Reshaping a nanobody against a HEAT repeat protein

The target is a HEAT repeat domain-containing protein, possibly just one domain of it. The site spans its helices and adjoining loops, mixing hydrophobic side chains with charged ones. The binder is a nanobody, which has three variable loops, CDR1 to CDR3, on a shared framework. Every structure and binding effect described here is computed, and none has been measured.

Target sequence: MSERSKRMIEEYLKNIDELDQDLAVREIAATRLWETGDSKNQAIAEEIWKLLGTSEEEVEELKRNYVPKK

Starting nanobody: QVQLVETGGGLVQAGGSLRLSCVASGGTSIMYLIGWFRQAPGKERDFVAGITWASGFTYYQDSVKGRFTISRDNAKNTVYLQMNSLKPEDTAVYYCKAGFFGGDDDDDDYDVWGRGTLVTVSS

Predicted starting complex, target first:
């Protein structure tokens, strides 16, 4: 993640719980990997979502709702 | 060019409720993070609440936890802020801001501010 991208995200998360900041950053990183449409990146994104505690049902919903552009 | 337009501001008595909307239109960039910010007279613009677009994780400033709820409607490209138990201290211009993926590199990411909507809470 670039320093510019980190600073943009920090503006949204300033003055909130450090755990919540970490969860938001990790979720955004997974979403970026998913958006690429590359199968290896998408496998990594799915693994990150699961590590964040996202249930199998929620992961399937994310896949349906967030369709990457080709 | 993506544009954000806030609606739903107005005058309300303390203890009342308002629902703000932020509609994103234009452009093809993928939105990933949306937040509500507010600026009270004589103060700097402060974060209020945020939501991640894909999974919908929500984040709140301590002063609004339990009173405000941020949500989104993917089909309408809209983010909401439900404000309950409003206090005079909540009086401010409320702005939405959204972060977008700009391309293959995260250096291309950008954000956009809305024009703001005034919320006045009277005692």
């Amino acid at each position: 993640m670039s320093e510019r991208s980190k600073r943009m995200i920090e503006e949204y998360l300033k003055n909130i719980d450090e755990l919540d900041q970490d969860l938001a950053v990790r979720e955004i990183a997974a979403t970026r990997l998913w958006e690429t449409g590359d199968s290896k990146n998408q496998a990594i994104a799915e693994e990150i979502w699961k590590l964040l505690g996202t249930s199998e049902e929620e992961v399937e919903e994310l896949k349906r709702n967030y369709v990457p552009k080709k | 060019q993506v544009q954000l337009v806030e609606t739903g501001g107005g005058l309300v008595q303390a203890g009342g409720s308002l629902r703000l909307s932020c509609v994103a239109s234009g452009g093809t960039s993928i939105m990933y993070l949306i937040g509500w910010f507010r600026q009270a007279p004589g103060k700097e613009r402060d974060f209020v609440a945020g939501i991640t677009w894909a999974s919908g994780f929500t984040y709140y400033q301590d002063s609004v936890k339990g009173r405000f709820t941020i949500s989104r409607d993917n089909a309408k490209n809209t983010v909401y802020l439900q404000m309950n138990s409003l206090k005079p201290e909540d009086t401010a211009v409320y702005y939405c801001k959204a972060g977008f993926f700009g391309g293959d590199d995260d250096d291309d990411d950008y954000d956009v501010w809305g024009r703001g909507t005034l919320v006045t809470v009277s005692s």

Residues are numbered sequentially along each chain, without an antibody numbering scheme. All substitutions are in the binder. Each design is built on the running best and compared with it, beginning with the starting nanobody.

What does I30→T/D109→N do? In CDR1, I30 rests against target E35 and Y66. In CDR3, D109 forms a salt bridge with target R32, hydrogen-bonds through backbone to R4 and touches M8. The pair is predicted to impair binding, and no reliable pose emerges. Losing the charge that pairs with the arginine may matter, but the two effects cannot be separated.

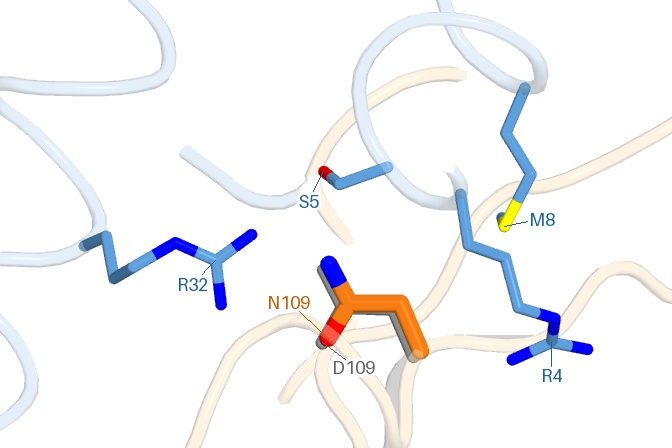
D109→N, overlaid on the earlier pose near target R4, S5, M8 and R32, with the old side chain gray, the new one orange and target residues blue. These views use one predicted model apiece and draw its polar contacts as dashes; the discussion ignores those that don't recur across predictions.

How does G35→V fare, at a CDR1 glycine that only grazes target Y12? It is predicted to impair binding, leaving the placement uncertain. Glycine has no side chain, so it may be leaving room that a branched valine would crowd.

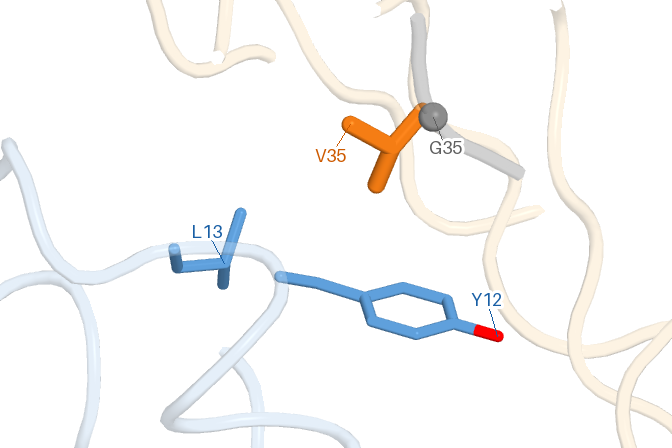
G35→V beside target Y12 and L13.

In CDR3, Y110 makes only glancing contact with target R4 and M8. What follows from Y110→P? The prediction is impaired binding, with no dependable pose. Proline restricts the backbone and could distort the loop, though the tyrosine itself may also matter.

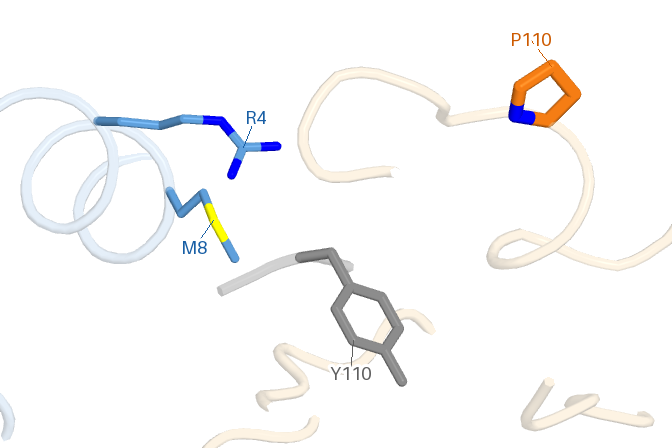
Y110→P, overlaid on the earlier pose near target R4 and M8.

What about I30→L/Y59→F? Binder I30 touches target E35 and Y66, while Y59 in CDR2 lies against target L13, I16, D20 and A24. Together they are predicted to improve binding, and this becomes the running best. L30 meets target E35 and K69, F59 adds target Y12 to its neighbors, and binder K65 gains a salt bridge with target D20. Dropping the hydroxyl plausibly suits this mostly hydrophobic patch, although either substitution could be responsible.

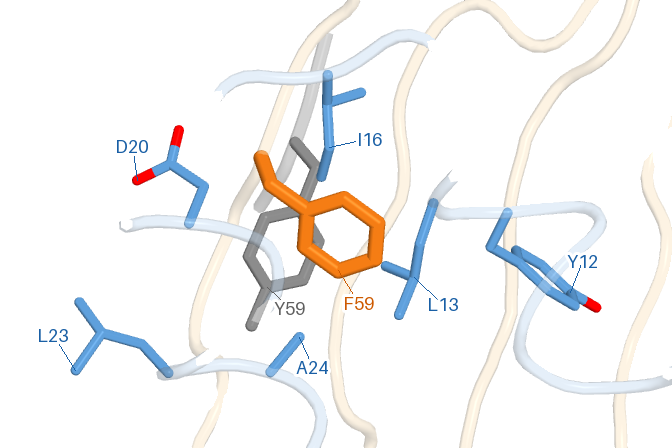
Y59→F among target Y12, L13, I16, D20, L23 and A24.

Does A98→V matter, at a CDR3 alanine that just brushes target Y12? Predicted binding is essentially unchanged, so the running best stays. Valine makes no closer contact, and the gains and losses elsewhere, many around target I28 and T31, may cancel.

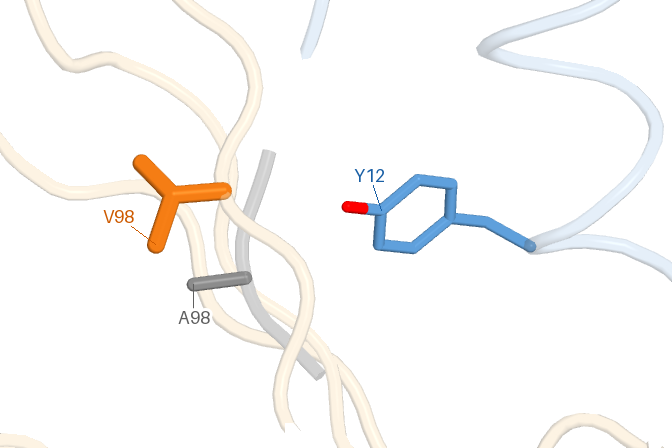
A98→V near target Y12.

Binder Y32, in CDR1, packs against target I9 and I28, while D109 pairs with target R32 and contacts R4, S5 and M8. How does Y32→R/D109→E compare? It is predicted to impair binding severely, and the complex cannot be modelled with confidence. Arginine brings charge to a hydrophobic contact, and glutamate keeps its charge but reaches farther. Either could be the trouble.

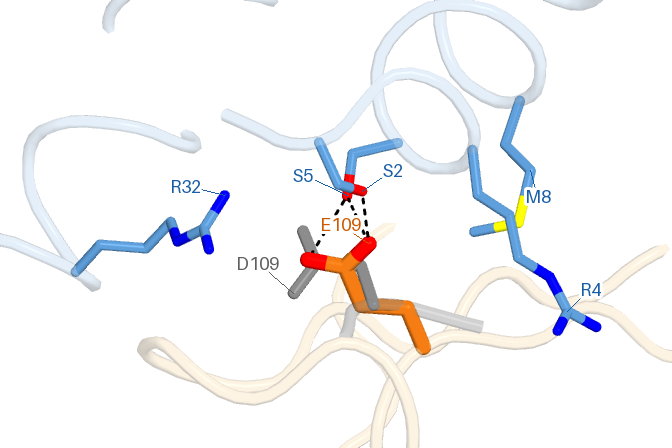
D109→E near target S2, R4, S5, M8 and R32.

What happens with Y110→L, where the tyrosine skims target R4 and M8? This substitution is predicted to impair binding. Leucine skims the same residues, so the direct contacts do not explain the result. Since proline also fares poorly here, the aromatic ring may help support CDR3.

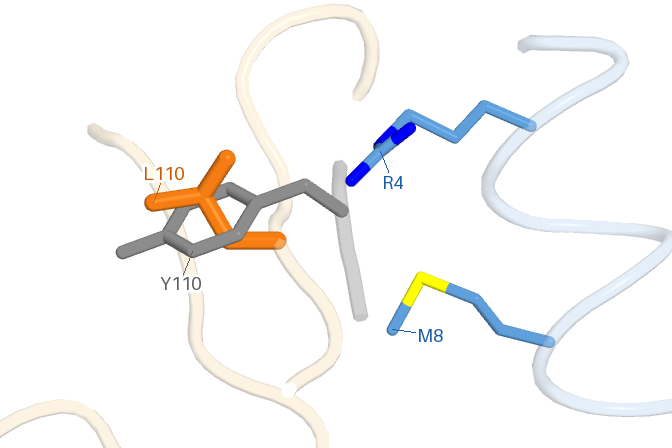
Y110→L near target R4 and M8.

And D109→Q on its own? The aspartate hydrogen-bonds to target R4 and S5, touches M8 and pairs with R32. Binding is predicted to be greatly impaired, with no trustworthy pose. This isolates position 109: glutamine is both neutral and longer. Together with the asparagine and glutamate designs, it suggests a preference for a short, negatively charged side chain.

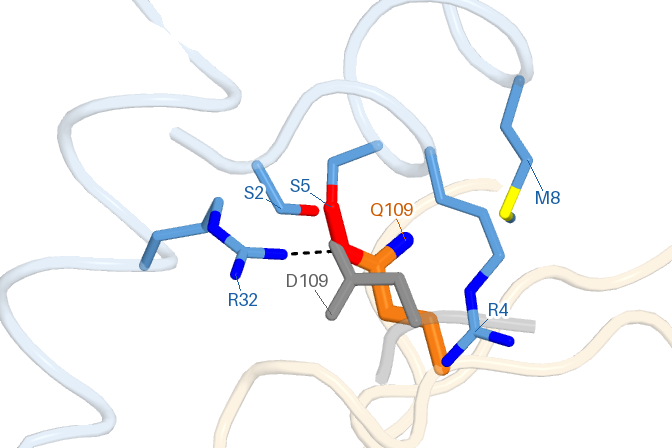
D109→Q near target S2, R4, S5, M8 and R32.

Binder L30 touches target E35 and K69, and K97 in CDR3 forms a salt bridge with target E11 while packing and hydrogen-bonding against Y12. What is the effect of L30→Q/K97→L? Predicted binding holds about level, and the running best is kept. Q30 retains only target K69, and L97 only the packing against target Y12. The salt bridge therefore looks dispensable, unless the substitutions offset each other.

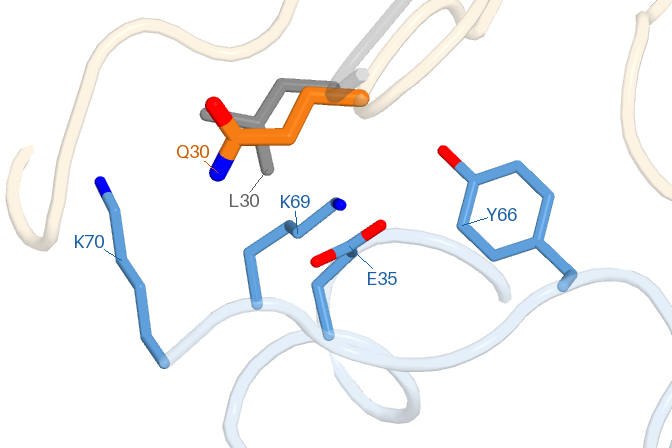
L30→Q near target E35, Y66, K69 and K70.

Where does S55→D/D111→E lead? In CDR2, S55 hydrogen-bonds to target E27. In CDR3, D111 touches target M8 and sits near the like-charged E11. The pair is predicted to impair binding sharply and yields no convincing pose. Both new side chains could be repelled by target glutamates, although neither is tested alone.

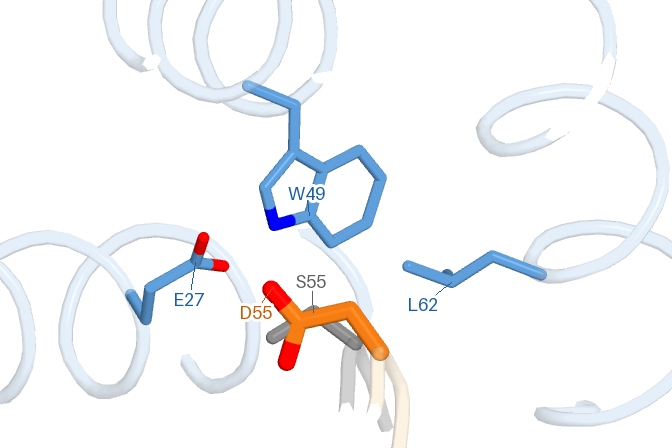
S55→D, overlaid on the earlier pose near target E27, W49 and L62.

What comes of A98→V/F101→L? Binder A98 hardly meets target Y12, whereas F101 in CDR3 lies across target I28, T31, R32 and E35. This design is predicted to improve binding and becomes the running best. V98 stays peripheral, L101 contacts target R32, E35 and T36, and binder T52 reaches target I28. Because A98→V alone makes little difference, the gain points to leucine, perhaps together with valine. Its smaller side chain may let neighboring residues settle better.

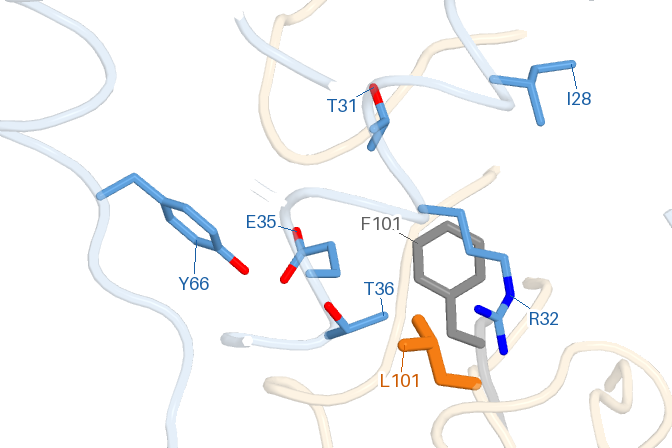
F101→L near target I28, T31, R32, E35, T36 and Y66.

Binder S55 now hydrogen-bonds to target E27 and T31 and touches W49. D106, in CDR3, hydrogen-bonds to target S2 and lies against M1, S5 and R32. How does S55→A/D106→K turn out? It is predicted to impair binding heavily. A55 keeps only packing and a backbone hydrogen bond with target E27, and K106 has no lasting target contact. The missing hydroxyl and the reversed charge near an arginine are both plausible causes.

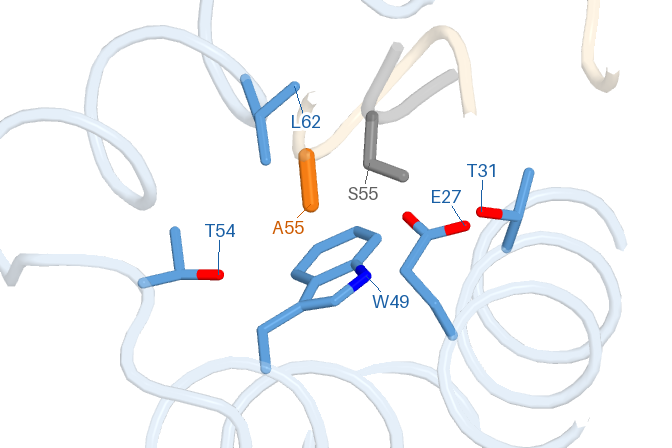
S55→A near target E27, T31, W49, T54 and L62.

What does A54→N/F57→K do in CDR2, where A54 touches target Y66 and F57 covers target L23, A24 and E27? The pair is predicted to impair binding greatly, and the pose is unresolved. Lysine might pair with the glutamate, but it probably covers the leucine and alanine less well than a ring does. Asparagine could also crowd its neighbors.

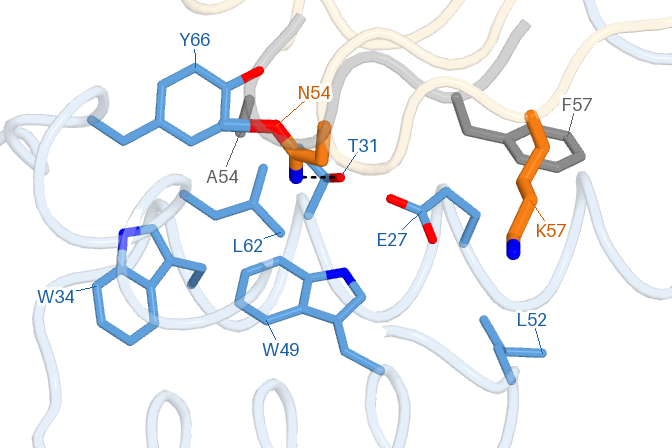
A54→N/F57→K near target E27, T31, W34, W49, L52, L62 and Y66.

Binder F59 sits against target Y12, I16 and A24. What about F59→W? Tryptophan is predicted to improve binding, giving a new running best. It keeps those contacts, reaches target I28 and hydrogen-bonds to the backbone of target Y12. The larger ring probably fills the hydrophobic patch more fully, while its NH offers a donor that phenylalanine lacks.

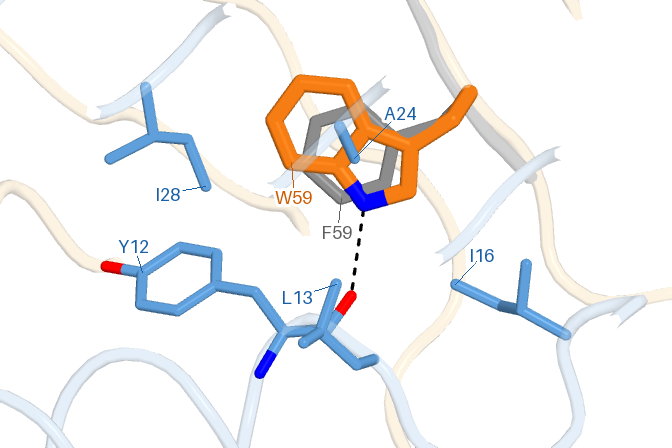
F59→W among target Y12, L13, I16, A24 and I28.

How does G99→L/D105→L fare? Both lie in CDR3, with G99 grazing target M8 and Y12, and D105 grazing target R32. The design is predicted to impair binding. L99 packs against target M8 and Y12 and makes a backbone hydrogen bond to Y12, while L105 remains marginal. However, binder K97, L101 and D106 each lose a contact. The added bulk or lost charge may unsettle the loop, outweighing the new packing.

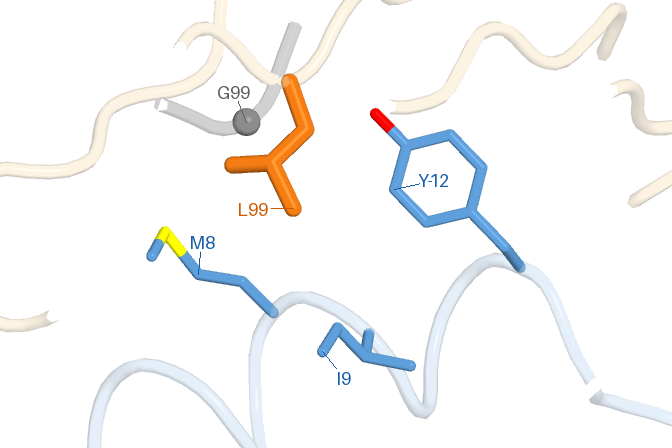
G99→L near target M8, I9 and Y12.

Binder S55 hydrogen-bonds to target E27 and T31 and touches W49 and L62, while D107 in CDR3 hydrogen-bonds to target S2. What follows from S55→Q/D107→Y? Binding is predicted to be strongly impaired, and the nanobody shifts position. Q55 contacts target E27 and forms new hydrogen bonds with L52 and T54, but Y107 finds no stable partner. Either larger side chain may be unable to fit the original arrangement.

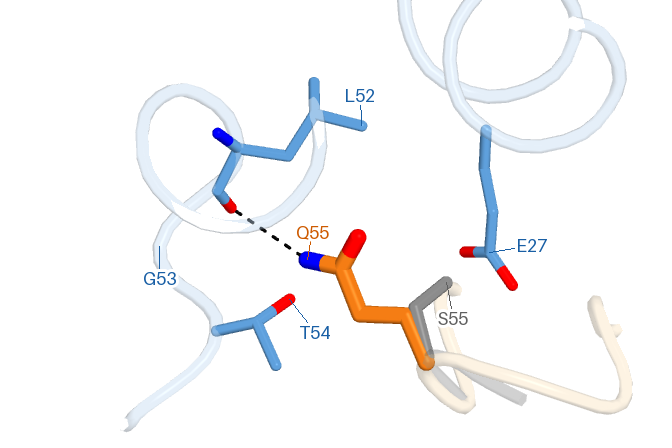
S55→Q near target E27, L52, G53 and T54, with the old binder overlaid on the new pose.

What is the effect of G35→I, given the glycine's faint contact with target Y12? It is predicted to impair binding substantially. Isoleucine does pack against the tyrosine, but the pose moves, and binder framework residue F37 loses target E11 and Y12. As with valine, a side chain here seems to take up space the interface needs.

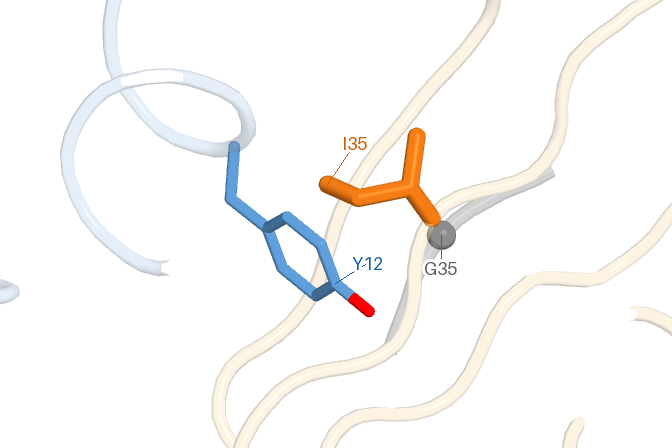
G35→I beside target Y12, with the old binder overlaid on the new pose.

And G35→P, at the same glycine on the edge of target Y12? This is predicted to impair binding severely, with no credible pose. Proline adds bulk, constrains the backbone and removes its NH. All the replacements tried here are consistent with a need for glycine's small size or backbone freedom.

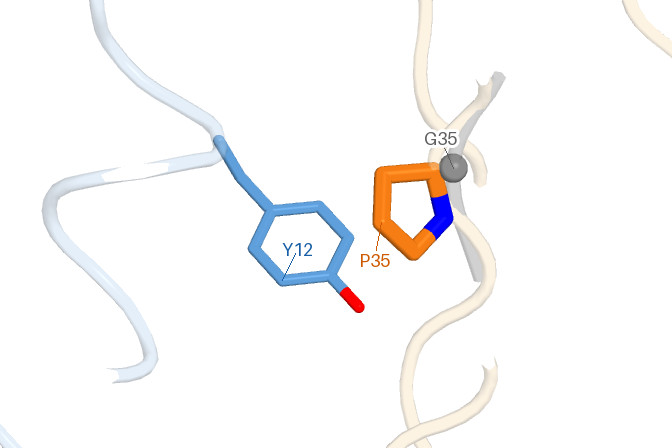
G35→P, overlaid on the earlier pose beside target Y12.

Binder Y32 now lies against target I28, R32 and E35, and Y110 lightly touches target R4 and M8. How does Y32→N/Y110→M compare? The prediction is greatly impaired binding. N32 contacts only target T31 and E35, M110 just brushes target M8, and binder T52 and W59 both lose target I28. Removing the rings may loosen the packing and the support for CDR3, though their shares are unknown.

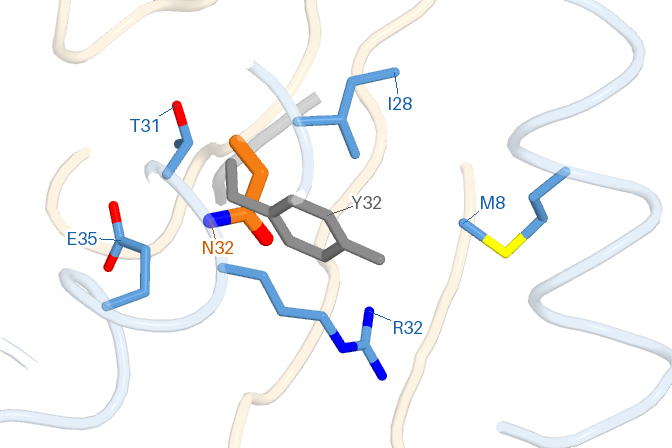
Y32→N near target M8, I28, T31, R32 and E35.

The best design overall is the one produced by F59→W, which differs from the start by I30→L/Y59→W/A98→V/F101→L. It is predicted to improve binding greatly over the starting nanobody, although its modelled interface is only moderately confident.

Final nanobody: QVQLVETGGGLVQAGGSLRLSCVASGGTSLMYLIGWFRQAPGKERDFVAGITWASGFTWYQDSVKGRFTISRDNAKNTVYLQMNSLKPEDTAVYYCKVGFLGGDDDDDDYDVWGRGTLVTVSS

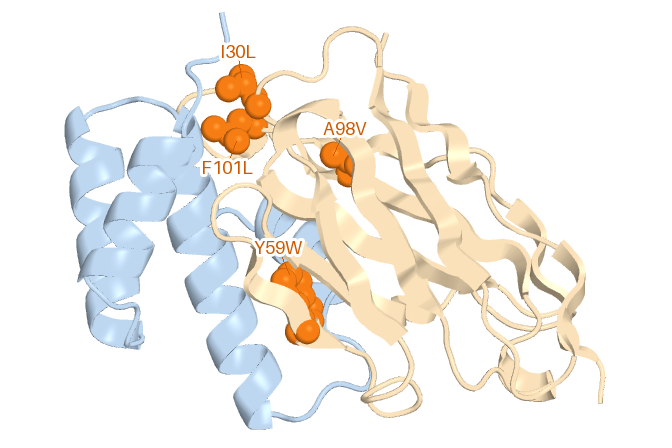
The whole final complex, with the target pale blue, the binder pale orange and side chains that differ from the start shown as orange spheres.

The predictions favor a binder that covers the target's hydrophobic patch around Y12, I16, A24 and I28. Tryptophan at binder position 59 suits it best among the residues tried, supported by binder Y32, L33, F37, F47 and F57. Leucine is favored at binder position 101, at least alongside V98, where it meets target R32, E35 and T36.

Around that patch, the predictions favor short polar side chains: binder D109 for target R32 and R4, D106 and D107 for target S2, and S55 for target E27 and T31. Of these, only position 109 is tested alone. Binder positions 30, 97 and 98 appear more tolerant.

The models argue against replacing binder G35 with bulkier residues or removing the ring of Y110, even though both make little target contact. Paired substitutions also caution against trading binder Y32 or F57 for polar residues, adding acid beside target E27, or placing positive charge near target R32.